The target is a DUF2564 family protein from Syntrophomonadaceae.

Target sequence: MTQLDRSGRFLAQAGQSISEALDCAQSAHQSVMQAQIGLTMQEIEYAQNRVHEALLRIYQAQQFVSPENERLSAQLQIEHDRLLQEYQLFK

Starting nanobody, numbered sequentially along the chain: QVQLQESGGGVVGPGGSLRLACAFSGRGVLVLNVAWFRQTPGEERDFVAAIELIKLDTSYGDFVEGRFTITRDNAKNTVNLQMNFLKPEDTADYYCAASDSGGLEGEYEYWGQGTQVTVSS

Predicted starting complex, target first:
């Protein structure tokens, strides 16, 4: 978490981090779907790496979201839960 | 710089339950692991339980024997330790610790001040 200046900069940085986390999660989901179709070692390893990165970014994004933003908090938690299932899929 | 605050300690009879909470925050630091340790006077700290906060992997000390459960509270930056079937041997000061690196077996850099658990008849 970075120090705030005038209110806008922190919020913009937090929003960008959340958007990047959600994009990373979407990319991970796509790679998992490809690995389930192809079943090659390379596809599975790529998917595992994307899922691990997405989990980290979702956790980071959760640190920026106000608990009062119930909709965004729930969205991030849904993604975290889905990514955990995908992480366990290829163990 | 990580701040840790324990709560939930108290006095309970044998076989009872307590829930400990560790509230954490890190300015400029991403907390990755949280653990509970316990200590009785004159003894070394014993490892109780740990949780990795990204994948939610957990580890427990042997003496726990399935009686304690460590979890992350999603709505709060809090890690909880549910303690069931408490025995007099569980009487100790319980400390929360946090790490910003390594895995569950790594060193813990940040420590709370502790909360007392007393199990007595």

All structures and binding effects described here are predicted by computer, and none has been measured in a laboratory.

## Candidate 1

Problem: In the binder's CDR1 loop, Leu30 rests against target Tyr59, Gln60 and Gln63, while Leu32 only grazes that tyrosine. What follows from changing leucine 30 to isoleucine and leucine 32 to tyrosine?

Solution: The pair is predicted to be helpful and becomes the template, the design on which further substitutions are made. Ile30 keeps the same partners, while Tyr32 packs against target Tyr59 and hydrogen-bonds to target Gln60. The binder shifts: its Asn77 loses a hydrogen bond to target Gln63, but its Asp57 gains one to target Tyr87, plus a salt bridge to target Lys91. Tyrosine's ring and hydroxyl plausibly suit this partly aromatic, partly polar patch, though neither substitution can be credited separately.

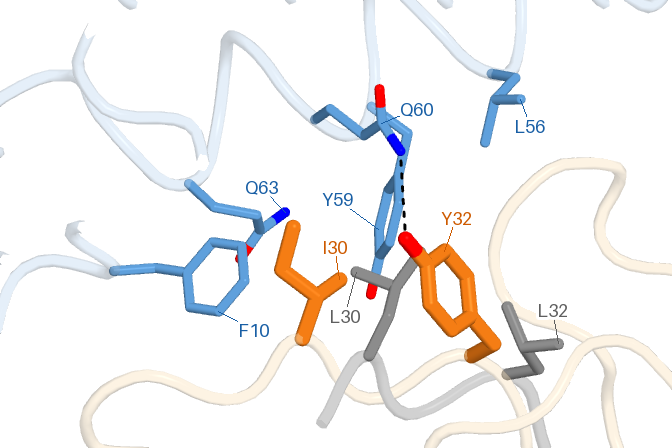
Leucine 30 to isoleucine and leucine 32 to tyrosine near target Tyr59, Gln60 and Gln63, with old side chains gray, new ones orange and target residues blue. Each close-up shows one of several predicted models, with close polar atoms joined by dashes; only those that persist from model to model count as bonds in the text.

## Candidate 2

Problem: Binder Val31 hydrogen-bonds to target Tyr59 through its backbone. How does valine 31 to isoleucine fare?

Solution: It is predicted to be harmless, with no real gain, so the template stays. The bond persists, probably because a backbone contact depends little on one extra side-chain carbon.

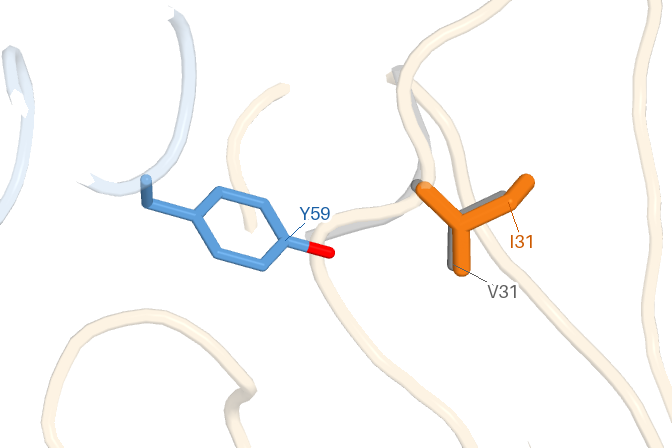
Valine 31 to isoleucine, beside target Tyr59.

## Candidate 3

Problem: Binder Tyr32 engages target Tyr59 and Gln60, and Lys55, in the binder's CDR2 loop, lies against target Tyr87. What comes of tyrosine 32 to asparagine with lysine 55 to tyrosine?

Solution: This candidate is predicted to be harmful and is dropped. Tyr55 touches target His52, Leu55 and Tyr87, hydrogen-bonding to the histidine, but Asn32 hardly reaches target Tyr59 and loses the bond to Gln60. The loss at position 32 may outweigh the new contacts.

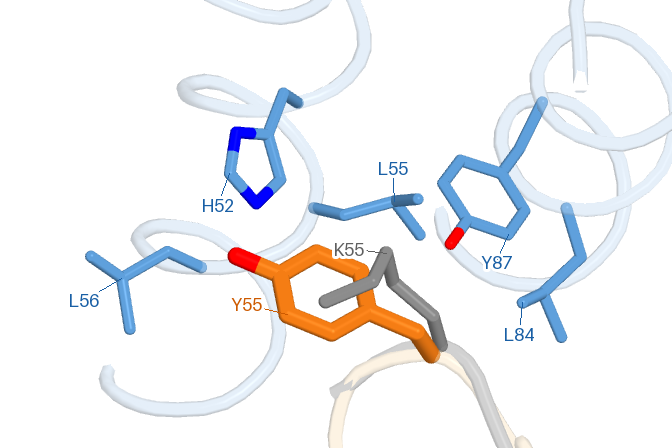
Lysine 55 to tyrosine, with target His52, Leu55 and Tyr87.

## Candidate 4

Problem: Binder Gly28, in CDR1, has no lasting contact with the target. What does glycine 28 to lysine do?

Solution: The prediction is that it is very harmful, and Gly28 stays. The binder can no longer be placed reliably on the target. With no contact to lose at this position, the cause is unclear.

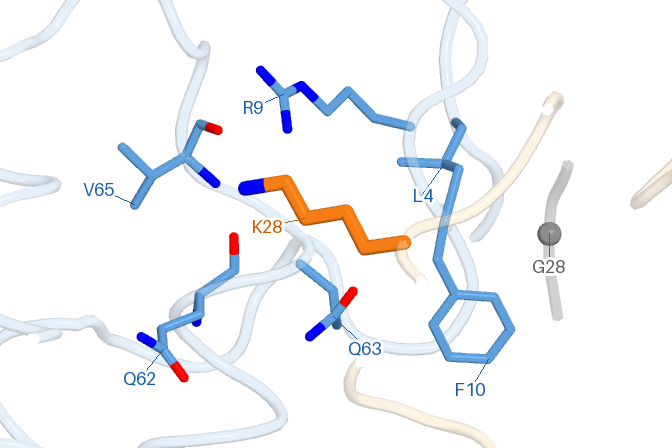
Glycine 28 to lysine, overlaid on the template's pose near target Arg9, Phe10 and Gln63.

## Candidate 5

Problem: Binder Ile30 sits against target Tyr59, Gln60 and Gln63, and binder Lys55 against target Tyr87. What is the effect of isoleucine 30 to leucine together with lysine 55 to arginine?

Solution: Although both look conservative, together they are predicted to be severely harmful and are discarded. No dependable binding arrangement emerges. Leucine served at position 30 in the starting design, which casts some suspicion on arginine's broader charged group, but the pair does not isolate it.

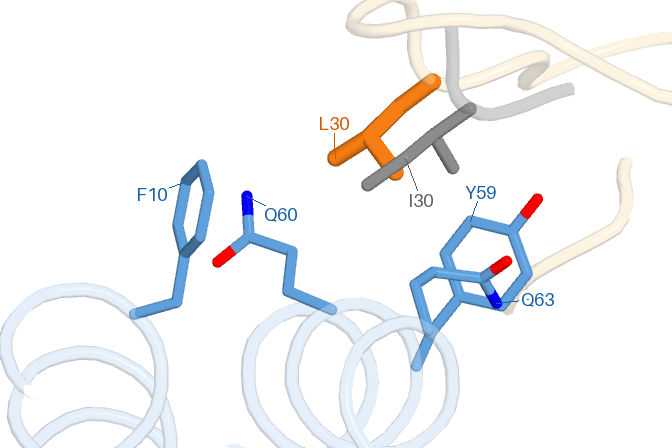
Isoleucine 30 to leucine, with target Tyr59, Gln60 and Gln63.

## Candidate 6

Problem: Binder Arg27 makes no consistent target contact, whereas binder Leu53 leans on target Tyr59. How does the design respond to arginine 27 to aspartate and leucine 53 to asparagine?

Solution: The combination is predicted to be very harmful, leaving the binder's position uncertain and the template unchanged. A polar amide may be a poor replacement for leucine against the tyrosine ring, though the charge reversal at position 27 could also contribute.

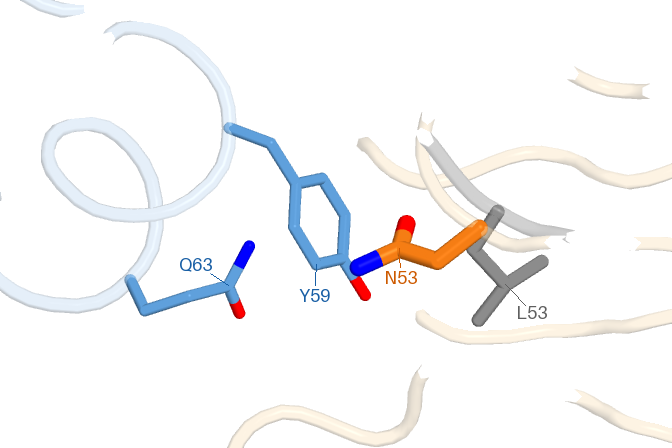
Leucine 53 to asparagine, overlaid on the template's pose beside target Tyr59 and Gln63.

## Candidate 7

Problem: Binder Leu53 again offers its hydrocarbon side chain to target Tyr59. What happens with leucine 53 to phenylalanine alone?

Solution: This too is predicted to be strongly harmful, and it is rejected. The model finds no convincing fit. Since both residues are hydrophobic, size and shape probably matter here, and a rigid ring may not fit where leucine does.

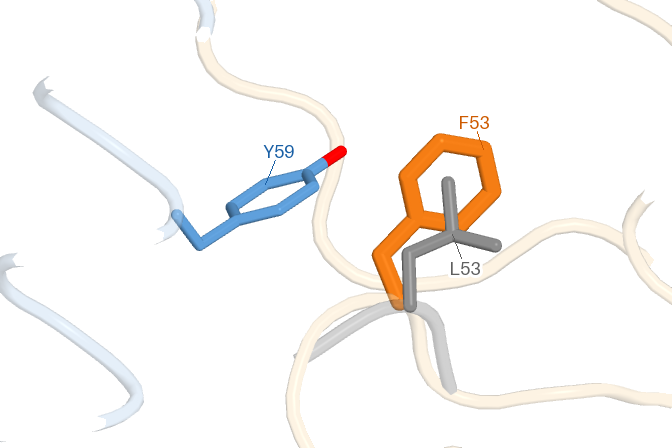
Leucine 53 to phenylalanine, overlaid on the template's pose beside target Tyr59.

## Candidate 8

Problem: Binder Leu53 and Lys55 touch target Tyr59 and Tyr87, respectively. Where do leucine 53 to isoleucine and lysine 55 to phenylalanine lead?

Solution: The pair is predicted to be harmful and is not kept. Ile53 still meets target Tyr59, and Phe55 reaches target His52, Leu55 and Tyr87. However, the binder moves, losing the backbone hydrogen bond from its Ile54 to target His80 and both polar links of its Asp57. Those losses likely matter, though either substitution could cause them.

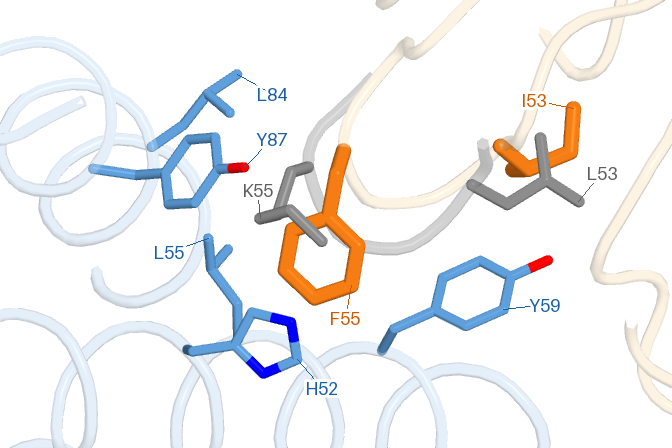
Leucine 53 to isoleucine and lysine 55 to phenylalanine, with target His52, Leu55, Tyr59 and Tyr87.

## Candidate 9

Problem: Binder Gly28 still has no regular partner on the target. What does glycine 28 to tyrosine bring?

Solution: Tyrosine here is predicted to be very harmful, so glycine remains. As with lysine, no trustworthy complex is found, and the contacts do not reveal why.

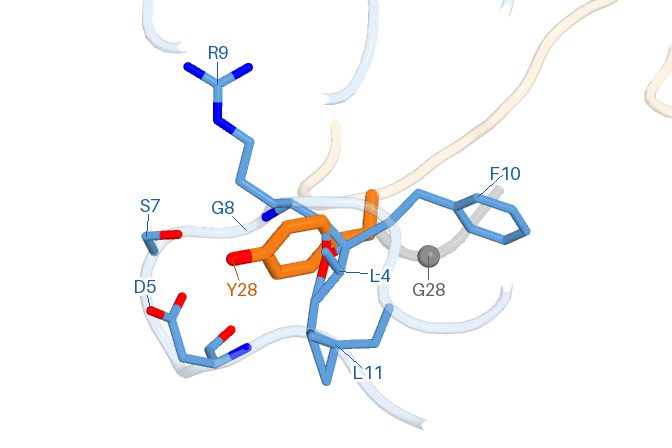
Glycine 28 to tyrosine, overlaid on the template's pose near target Leu4, Arg9 and Phe10.

## Candidate 10

Problem: Binder Leu56 nestles against target Leu84. How does leucine 56 to phenylalanine compare?

Solution: Predicted to be severely harmful, the substitution is abandoned. The binder has no well-defined placement, which suggests that this leucine-to-leucine contact cannot easily accommodate a wider, flat ring.

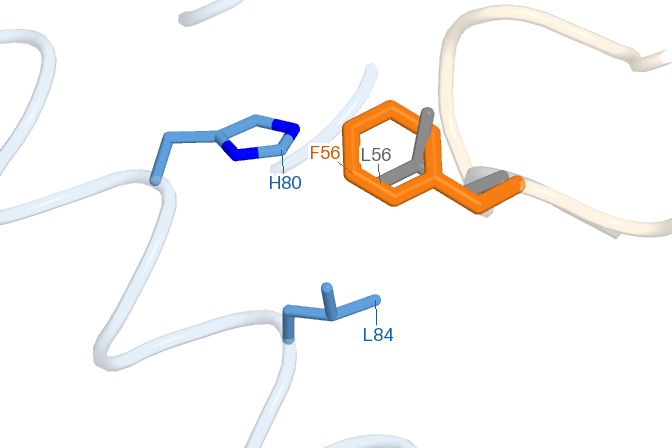
Leucine 56 to phenylalanine, with target His80 and Leu84.

## Candidate 11

Problem: Binder Tyr32 packs against target Tyr59 and bonds to Gln60, while binder Lys55 touches target Tyr87. What results from tyrosine 32 to aspartate with lysine 55 to leucine?

Solution: The template stands, because this pair is predicted to be harmful. Leu55 touches target His52 and Tyr87, but Asp32 falls out of contact. The binder also shifts, breaking the polar links from its Asp57 to target Tyr87 and Lys91. As in candidate 3, a short polar residue seems unable to do the work of Tyr32, although position 55 changes in both cases.

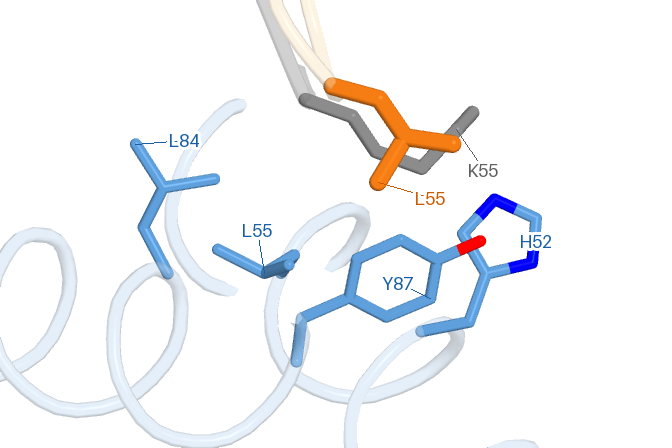
Lysine 55 to leucine, with target His52, Leu55 and Tyr87.

## Candidate 12

Problem: Neither Gly26 nor Gly28 of the binder holds on to the target. What about glycine 26 to asparagine plus glycine 28 to arginine?

Solution: These are predicted to be harmless but bring no advantage, and they are not adopted. Neither new residue forms a stable contact. Arginine is tolerated here, at least alongside Asn26, so bulk or positive charge alone cannot explain the earlier results at position 28.

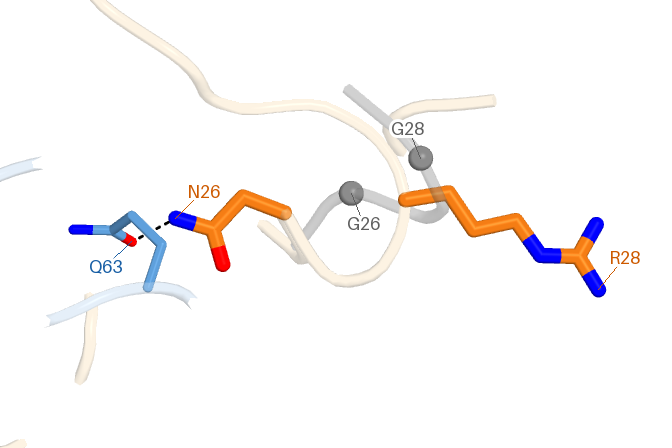
Glycine 26 to asparagine and glycine 28 to arginine near target Gln63, with the template overlaid on the candidate's pose.

## Candidate 13

Problem: Binder Ile54 presses on target Leu55, Leu56 and Tyr59, and its backbone hydrogen-bonds to target His80. What is the consequence of isoleucine 54 to alanine?

Solution: The smaller residue is predicted to be helpful, and this candidate becomes the template. Ala54 retains the contact with target Tyr59 and the bond to His80 while giving up packing on the leucines. Fewer contacts do not explain a gain, but isoleucine may have crowded the site, with alanine letting the loop settle more comfortably.

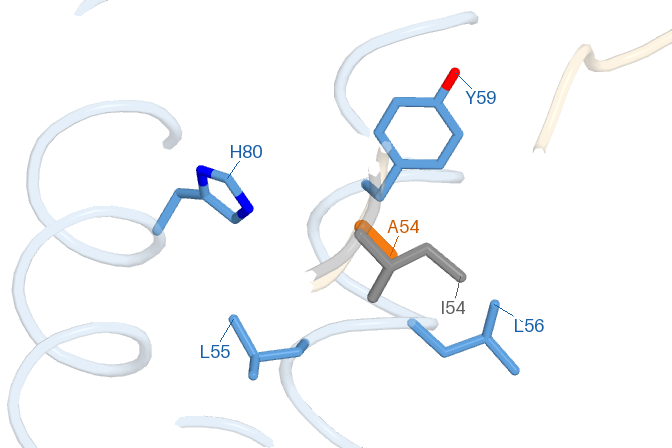
Isoleucine 54 to alanine, with target Leu55, Leu56, Tyr59 and His80.

## Candidate 14

Problem: Binder Ile30 spans target Tyr59, Gln60 and Gln63. How does isoleucine 30 to valine turn out?

Solution: This trimming is predicted to be harmful, so Ile30 is retained. Val30 keeps target Tyr59 and Gln63 but loses Gln60, against which binder Tyr32 now packs. Valine, one carbon shorter, probably fills this site less completely.

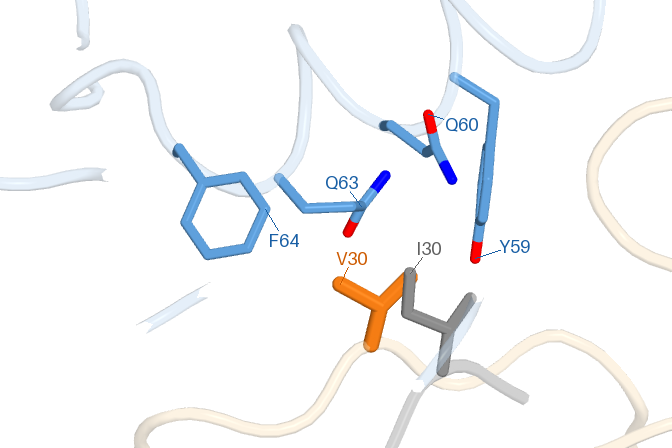
Isoleucine 30 to valine, with target Tyr59, Gln60, Gln63 and Phe64.

## Candidate 15

Problem: Binder Asp57 packs against and hydrogen-bonds to target Tyr87, and forms a salt bridge with target Lys91. What does aspartate 57 to glutamate do?

Solution: Glutamate is predicted to be harmful and is set aside. It makes all the same contacts, so they offer no explanation. Perhaps the longer, more flexible side chain costs more to hold in place.

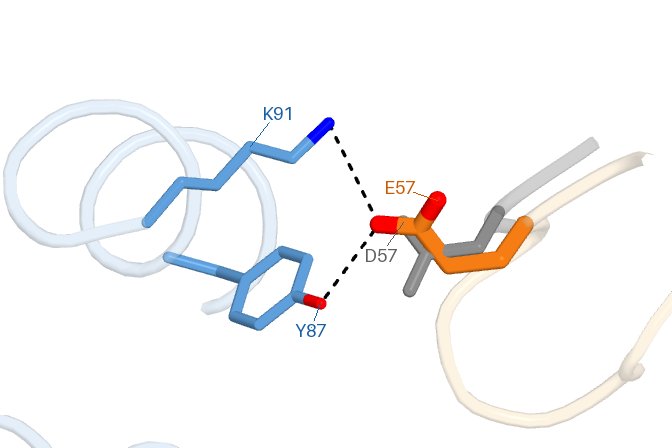
Aspartate 57 to glutamate, with target Tyr87 and Lys91.

## Candidate 16

Problem: In the present template, binder Tyr32 touches target Leu56 and Tyr59 and bonds to Gln60, while binder Lys55 lies along target Leu55 and Tyr87. How do tyrosine 32 to phenylalanine and lysine 55 to tryptophan fare?

Solution: Together they are predicted to be very harmful, and neither is carried forward. The binder's placement becomes unreliable. Phenylalanine lacks the hydroxyl for hydrogen bonding, and tryptophan may be too bulky, but the two effects cannot be separated.

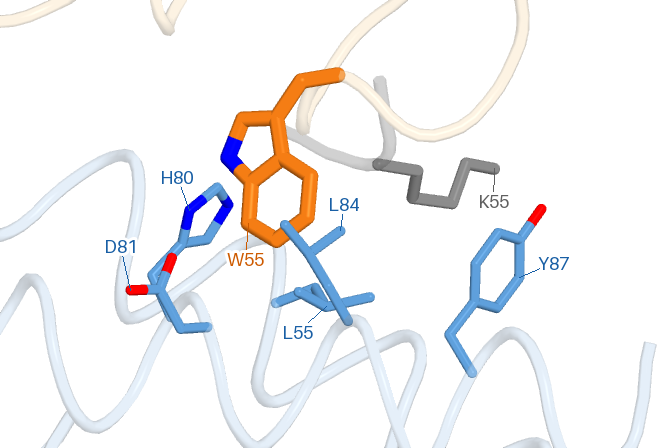
Lysine 55 to tryptophan, overlaid on the template's pose near target Leu55, Leu84 and Tyr87.

## Candidate 17

Problem: Binder Lys55 remains against target Leu55 and Tyr87. What happens with lysine 55 to phenylalanine by itself?

Solution: The substitution is predicted to be helpful and joins the template. Phe55 keeps both partners and adds target His52, while binder Tyr32 gains packing on target Gln60. An uncharged ring likely suits this patch of rings and hydrocarbon better than lysine does. Candidate 8 also carried Phe55, but with isoleucines at binder positions 53 and 54, so its neighbors appear to matter.

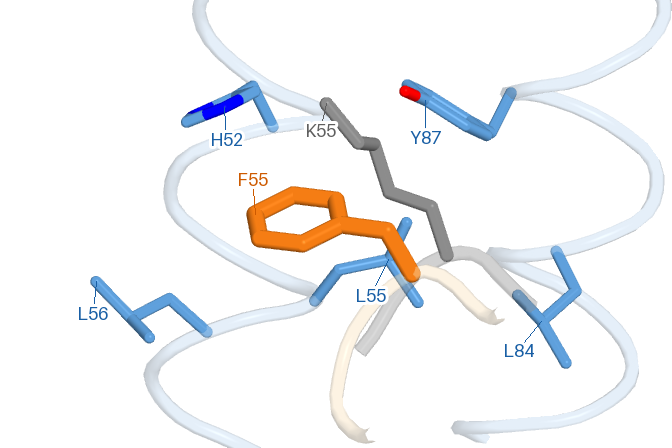
Lysine 55 to phenylalanine, with target His52, Leu55 and Tyr87.

## Candidate 18

Problem: Binder Ile30 now touches target Tyr59, Gln60, Gln63 and Phe64, and binder Leu53 also rests on that tyrosine. What comes of isoleucine 30 to leucine with leucine 53 to tyrosine?

Solution: The pair is predicted to be strongly harmful and is left out. No credible pose is obtained. The result echoes candidate 7, suggesting that a ring fits poorly at position 53, though Leu30 may share responsibility.

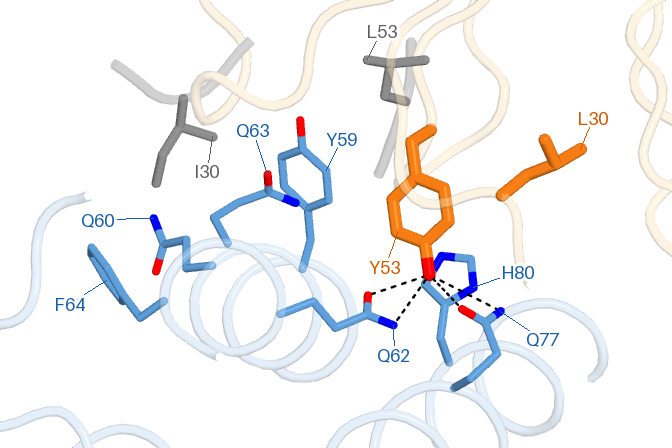
Isoleucine 30 to leucine and leucine 53 to tyrosine, overlaid on the template's pose near target Tyr59, Gln60, Gln63 and Phe64.

## What the target favors

Candidate 17 is the best design overall, predicted to be far better than the start and to have a confidently modelled interface. It carries Ile30, Tyr32, Ala54 and Phe55.

Final sequence: QVQLQESGGGVVGPGGSLRLACAFSGRGVIVYNVAWFRQTPGEERDFVAAIELAFLDTSYGDFVEGRFTITRDNAKNTVNLQMNFLKPEDTADYYCAASDSGGLEGEYEYWGQGTQVTVSS

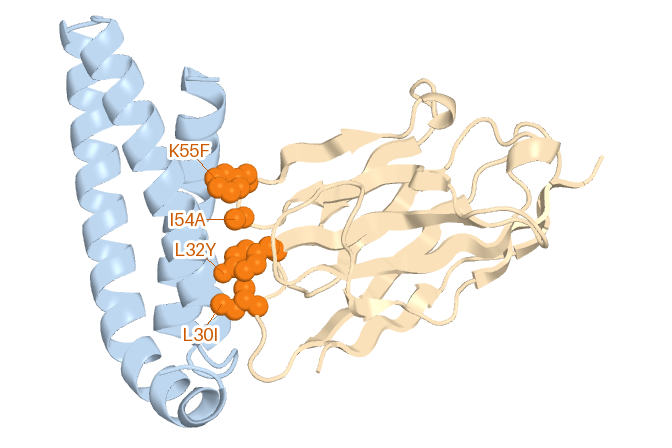
The whole final complex, with the target pale blue, the binder pale orange and side chains that differ from the start as orange spheres.

The predictions favor a binder whose CDR1 and CDR2 loops close around Tyr59 on the target's helical surface. In CDR1, that means isoleucine at position 30 against target Tyr59, Gln60, Gln63 and Phe64, a backbone hydrogen bond from position 31 to target Tyr59, and tyrosine at 32 to combine packing with a bond to target Gln60.

In CDR2, they favor leucine at 53 against target Tyr59, a small alanine at 54 with its backbone bonded to target His80, and phenylalanine at 55 against target His52, Leu55 and Tyr87. Leucine suits position 56, against target Leu84. Aspartate suits 57, where it bonds to target Tyr87, although its salt bridge to Lys91 is not seen in the final model.

The predictions argue against rings at binder positions 53 and 56, valine at 30, glutamate at 57, and lysine or tyrosine at 28. Replacing Tyr32, or placing arginine or tryptophan at 55, also looks unfavorable, though only on the evidence of paired substitutions. Across this surface, a side chain's fit appears to count for more than its size or how many residues it touches.